User: How can a small protein grip an exposed strand where charged and greasy side chains sit side by side? The target is a cupin domain-containing protein from Lentisphaerota, and the binder is a 68-residue minibinder.

Target: MHRFNDQYPVEIREKMKGGTGSVRFEHIWKKNSDEEMHSGCRQFSRLTLAPGCSVGKHGHQGEEEIYYILSGHVRTLDNGEWIELGPGDATICRSGEEHAMECVGPEPCVYLAVVIVY

Starting binder: VLSPEERARRFGARFLRDNRPDDDEISVIIFPNRGGGYVVVLSPSPDRPVAVFDLDADADRARRRRLQ

Modelled complex:
């Protein structure tokens, strides 16, 4: 099974988790939108944040989320510490942990997000 | 000049502001469909949409679907 880049459903969330501005999702595969996804992975998406936009602090329960930065720069919250990430860098938020993400510009941040349910 | 995606986003965001003014976080989901139009799912969760519309390819017209 395959998908071309122009076939991804787009989701726009405004003030996601109490954040600033909006987050643009491109759902490469998302469970309940794609009958072919059979693993514990429930979401594989490409996300875009414009400069100054953010996803507010939130947690995960019974799952984990992996970010992988494709372009641009972000601040991410990791175990109470804000860390700057750039292209090729990654972070994971496991069950019982919290994270946040902010694009620090001047370019948009584009990253992959993978959510795996335990 | 607004892209069809941006027109669909603005349509969905306006609908939610008009019909769900107390919701702080807004989610608009835009699906391609076979006729070249978009399906806009307006909810915090795609599993429980507030409303679903069929839009034309340029997002100039909207037809509301009946929810199941």
């Amino acid at each position: 099974m395959h998908r071309f880049n122009d076939q991804y459903p787009v989701e726009i969330r405004e003030k996601m988790k109490g954040g600033t501005g909006s987050v643009r999702f491109e759902h490469i595969w998302k469970k309940n939108s794609d009958e072919e996804m059979h693993s514990g992975c429930r979401q594989f998406s490409r996300l875009t944040l414009a400069p100054g936009c953010s996803v507010g602090k939130h947690g995960h329960q019974g799952e984990e989320e992996i970010y992988y930065i494709l372009s641009g720069h972000v601040r991410t919250l990791d175990n109470g510490e804000w860390i700057e990430l750039g292209p090729g860098d990654a972070t994971i938020c496991r069950s019982g942990e919290e994270h946040a993400m902010e694009c620090v510009g001047p370019e948009p941040c584009v990253y992959l997000a993978v959510v795996i349910v335990y | 000049v607004l892209s069809p995606e941006e027109r669909a986003r603005r349509f969905g965001a306006r609908f939610l502001r008009d019909n769900r003014p107390d919701d702080d976080e807004i989610s608009v989901i835009i699906f391609p469909n076979r006729g070249g139009g978009y399906v806009v799912v307006l909810s915090p969760s795609p599993d429980r949409p507030v409303a679903v519309f069929d839009l034309d390819a340029d997002a100039d017209r909207a037809r509301r679907r009946r929810l199941q």

Model: It has to satisfy the strand's backbone while matching that mixed chemistry. The target strand runs V10, E11, I12, R13, E14, followed by a loop of K15, M16 and K17. Binder residues 26, 28 and 30 pair with it through backbone hydrogen bonds, flanked by the binder's first helix and an acidic loop. All structures and binding effects here are computed, not measured in a laboratory.

User: What does I30L do in the binder's pairing strand?

Model: It ranks higher and becomes the working design. Binder residue 30 keeps its backbone hydrogen bond with target V10, and leucine also packs against that valine. Branching farther from the backbone may give it a better reach.

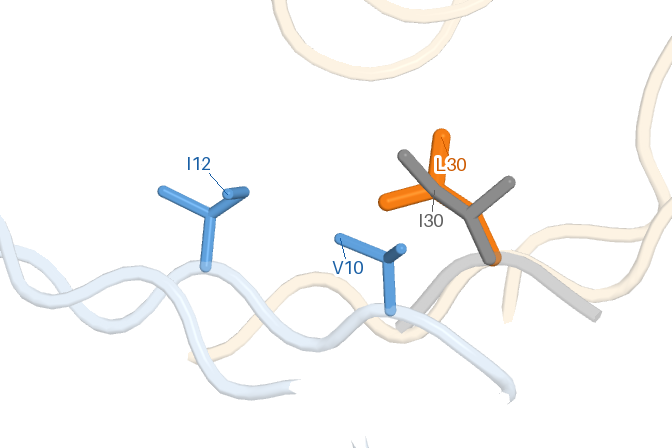
Close-up of I30L with target V10 and I12, showing the old side chain in gray, the new one in orange and target residues in blue. Throughout, dashed lines are the polar contacts of just the one model drawn; the text counts only contacts that most of the models share.

User: And I26T, at the other end of that strand?

Model: Predicted affinity decreases sharply, so I26 stays. The isoleucine packs against target E14 and pairs with its backbone, whereas the variant has no reliable docked structure. Losing that nonpolar contact may matter in this setting.

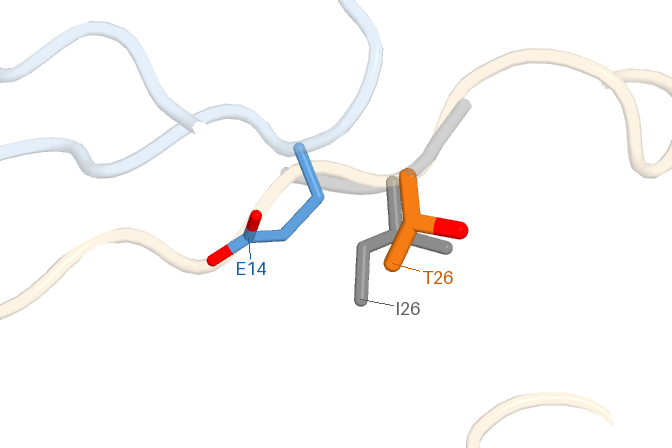
Close-up of I26T with target E14.

User: What if I26T comes together with R9L in the first helix?

Model: The pair is predicted to improve binding, and both mutations carry forward. Binder L9 packs on target I12, as arginine did, but gives up the salt bridge to E14. T26 keeps only the backbone bond to E14, and L30 no longer packs on V10.

Since I26T alone ranks far lower, R9L makes the difference when threonine is present. Leucine may be a better partner for the greasy I12, though the contacts don't explain the reversal.

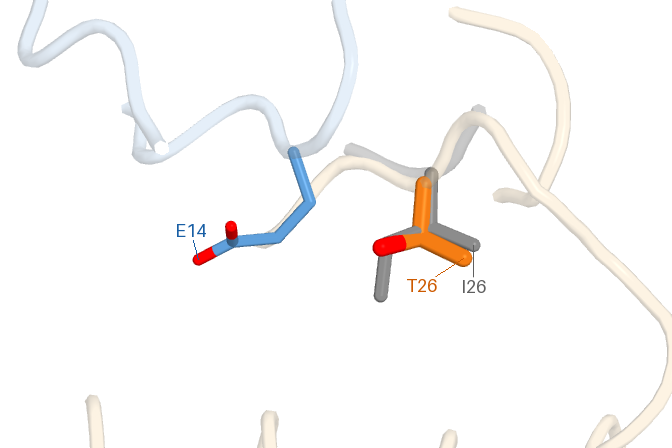
Close-up of I26T with target E14.

User: How does D22P fare in the loop before the strand?

Model: It ranks lower and is dropped. Binder D22 has no lasting target contact, and proline only grazes K15. The cost may come from restricting the loop or removing negative charge.

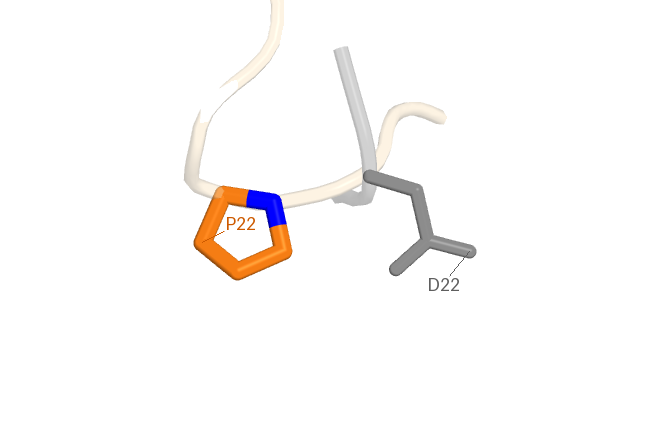
Close-up of D22P in the binder.

User: What about P32E, at the strand's far end?

Model: This is expected to reduce affinity greatly, so proline remains. Binder P32 only brushes target Q7 and P9, yet the glutamate variant cannot be placed with confidence. Such light contacts explain little; proline may instead help shape the backbone.

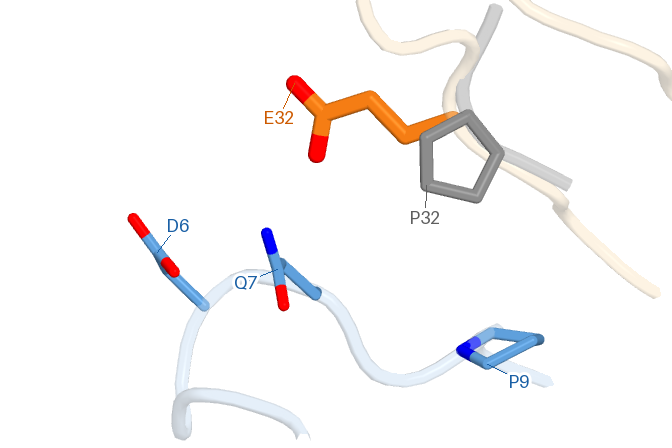
Close-up of P32E with target D6, Q7 and P9.

User: Next door, what does F31Y do?

Model: Predicted affinity increases, and Y31 joins the working design. Both rings pack on target P9, a natural partner for an aromatic face. Tyrosine adds a hydroxyl that may suit the polar surroundings, although no new contact accounts for the gain here.

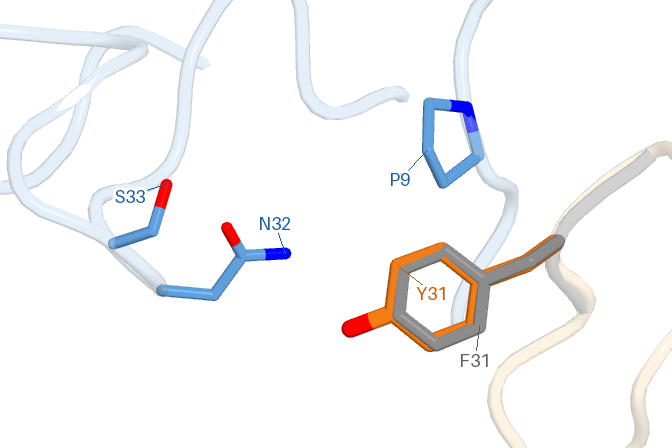
Close-up of F31Y with target P9, N32 and S33.

User: What happens with E25L, just before the strand?

Model: It ranks far lower and is set aside. Binder E25 forms a salt bridge with target R13, packs on K15 and M16, and hydrogen-bonds to the K17 backbone. Leucine loses all of this and merely skims E14. New packing by binder E5 on V10 and R24, and by P32 on Q7, apparently cannot replace the carboxylate's hold.

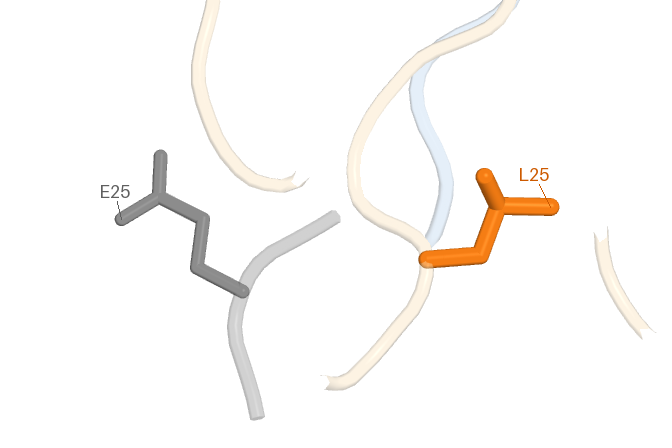
Close-up of E25L in the binder.

User: How about E5L in the helix with Y31I in the strand?

Model: Together they are predicted to impair binding severely, and neither is kept. Binder L5 loses the salt bridge to target R24 and hardly reaches V10, while I31 comes away from P9. The binder shifts: D24 takes over the K17 backbone bond from E25, which also leaves K15 and M16, and S27 packs on E11 and R13. Either mutation could be responsible.

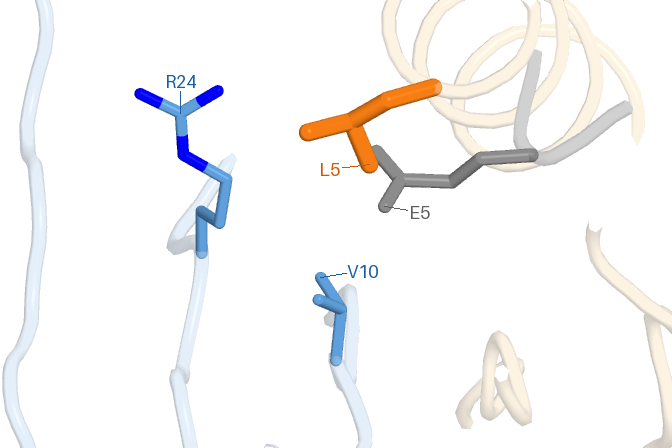
Close-up of E5L with target V10 and R24.

User: And E25N with S27V?

Model: Predicted affinity decreases steeply, leaving the working design unchanged. No dependable complex emerges. Asparagine lacks the charge for a salt bridge with target R13, and valine lacks the hydroxyl that binder S27 offers to target E11, so both are plausible causes.

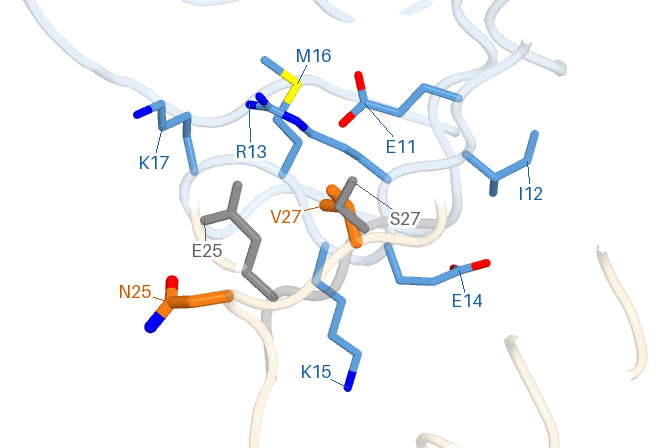
Close-up of E25N and S27V with the target stretch from E11 to K17.

User: What does E25I do alone?

Model: It ranks much lower and is discarded. Its placement on the target is uncertain. Like leucine, isoleucine can neither pair with R13's charge nor accept a side-chain hydrogen bond from the K17 backbone, which suggests that nonpolar bulk is not enough here.

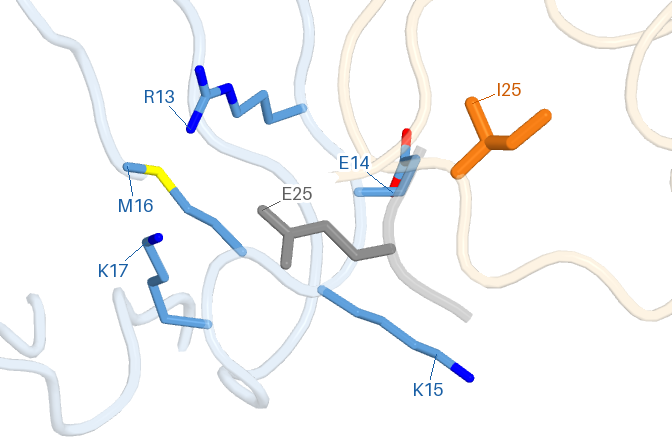
Close-up of E25I with the target stretch from R13 to K17.

User: What about E25D with P46E, in a separate binder loop?

Model: This variant is expected to enhance affinity and becomes the working design. Though shorter, D25 preserves glutamate's contacts with target R13, K15, M16 and K17. Where binder P46 only grazed R13, E46 forms salt bridges with R13 and K17, and binder D24 gains packing on K15. Extra negative charge facing this basic patch is a likely reason, but neither mutation is tested alone.

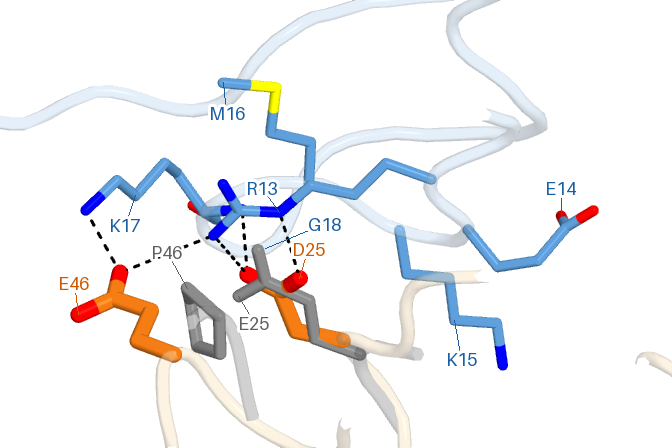
Close-up of E25D and P46E with the target stretch from R13 to G18.

User: How does D25R with S27D compare?

Model: It ranks far below the working design and is not adopted. There is no trustworthy binding arrangement. In the previous one, arginine would replace an acid beside target R13 and K17, and aspartate would replace the serine that bonds to and packs on target E11. Both could bring like charges together.

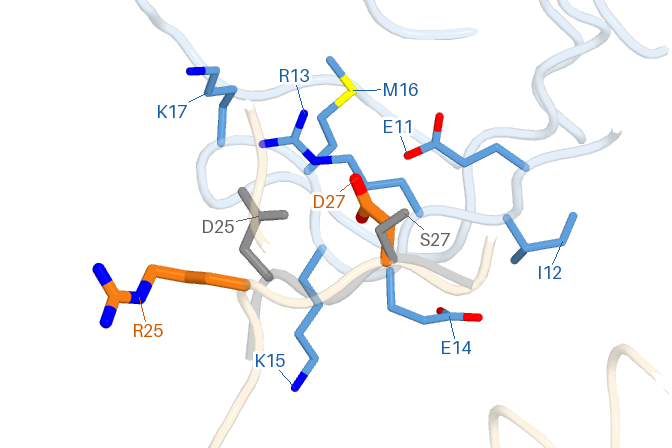
Close-up of D25R and S27D with the target stretch from E11 to K17.

User: And D25Q with S27F?

Model: A large decrease in affinity is predicted, so D25 and S27 stay. Again the docking is unresolved. Glutamine cannot maintain the salt bridge to target R13, while phenylalanine removes the hydrogen bond to E11 and may crowd it. Their effects cannot be separated.

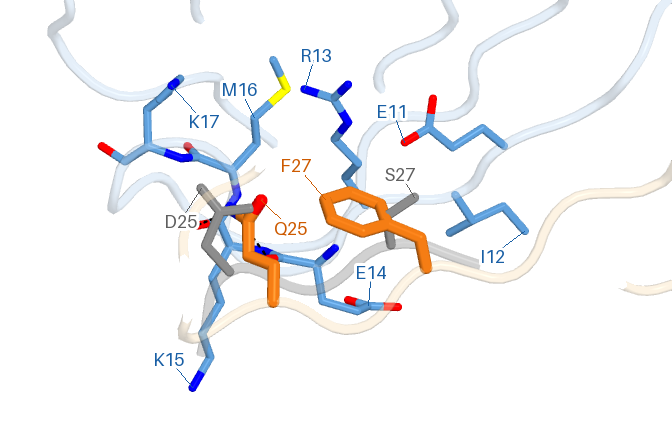
Close-up of D25Q and S27F with the target stretch from E11 to K17.

User: What does I29V do within the strand?

Model: Predicted affinity is essentially unchanged, and I29 is retained. Both side chains pack on target E11, so isoleucine's extra carbon seems to add little.

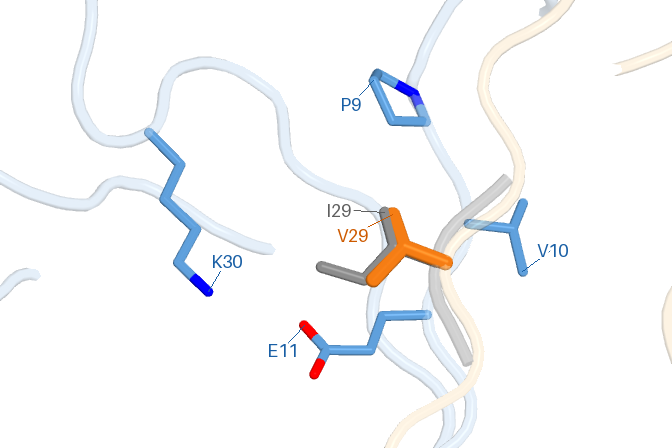
Close-up of I29V with target P9, V10, E11 and K30.

User: What about D24G with Y31H?

Model: The combination is expected to reduce affinity substantially and is left behind. Binder D24 packs on target K15 and forms a salt bridge with it; glycine only brushes E14 and K15, and may loosen the loop. H31 still packs on P9 but lacks the hydrogen bond to target N32 that Y31 makes in the working design. Either loss may contribute.

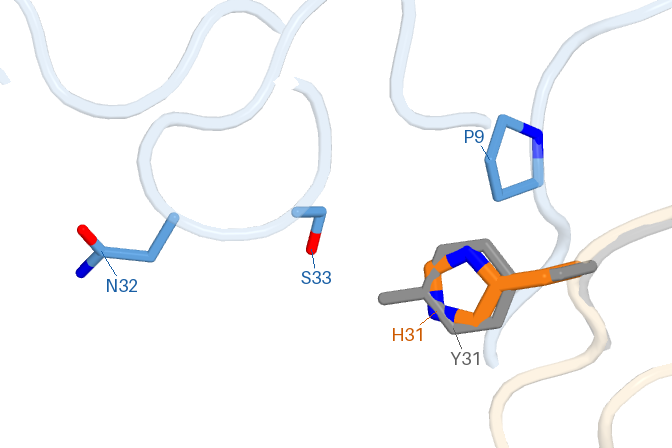
Close-up of Y31H with target P9, N32 and S33.

User: How does D22P fare on the current working design?

Model: It again ranks lower, and aspartate stays. Neither residue holds a contact with the target, so any effect is probably indirect, perhaps through the loop carrying binder D24 and D25.

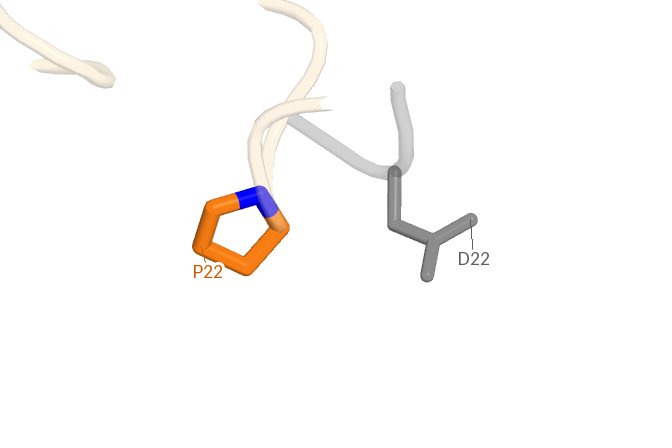
Close-up of D22P in the binder.

User: And S27K with V28L?

Model: They are predicted to impair binding greatly, and both are rejected. Binder S27 engages target E11 and V28 pairs with the I12 backbone, but the variant has no convincing fit. Lysine could in principle complement E11, yet it may be too long, or leucine may disturb the strand pairing.

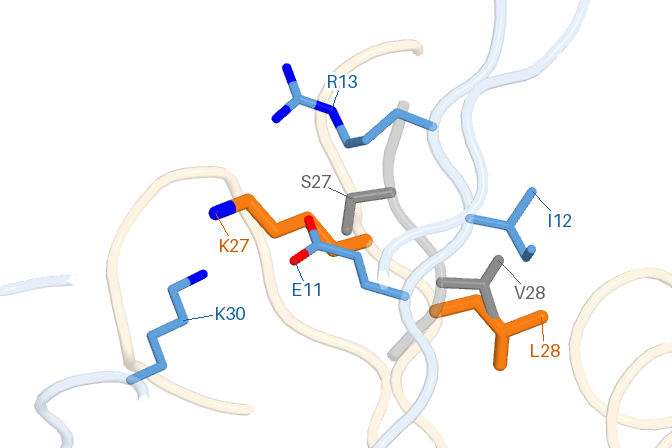
Close-up of S27K and V28L with target E11, I12, R13 and K30.

User: Which design is best overall, and what does this target want?

Model: The design carrying R9L, E25D, I26T, I30L, F31Y and P46E ranks far higher than the start, with a confidently predicted interface.

Final binder: VLSPEERALRFGARFLRDNRPDDDDTSVILYPNRGGGYVVVLSPSEDRPVAVFDLDADADRARRRRLQ

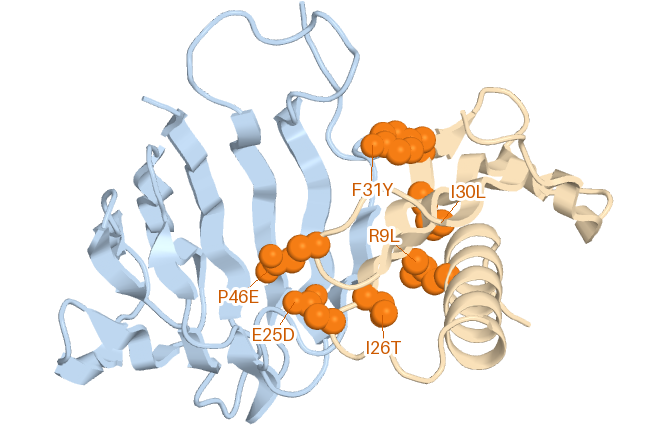
The whole final complex, with the target pale blue, the binder pale orange and side chains that differ from the start as orange spheres.

The predictions favor a paired strand, with binder T26, V28 and L30 bonded to the backbones of target E14, I12 and V10. Beside it, they favor acids facing the basic patch: binder D24 at K15, aspartate or glutamate at position 25 against R13 and the K17 backbone, and E46 between R13 and K17. Binder E5 supplies another salt bridge, to target R24.

Binder L9 covers target I12, Y31 reaches P9 and N32, and either isoleucine or valine at position 29 suits E11. Serine at position 27 also faces E11 and looks worth keeping, though its replacements all come with other mutations.

The predictions argue against removing the acid at position 25, placing proline at 22, exchanging P32 for glutamate, or introducing T26 while R9 remains.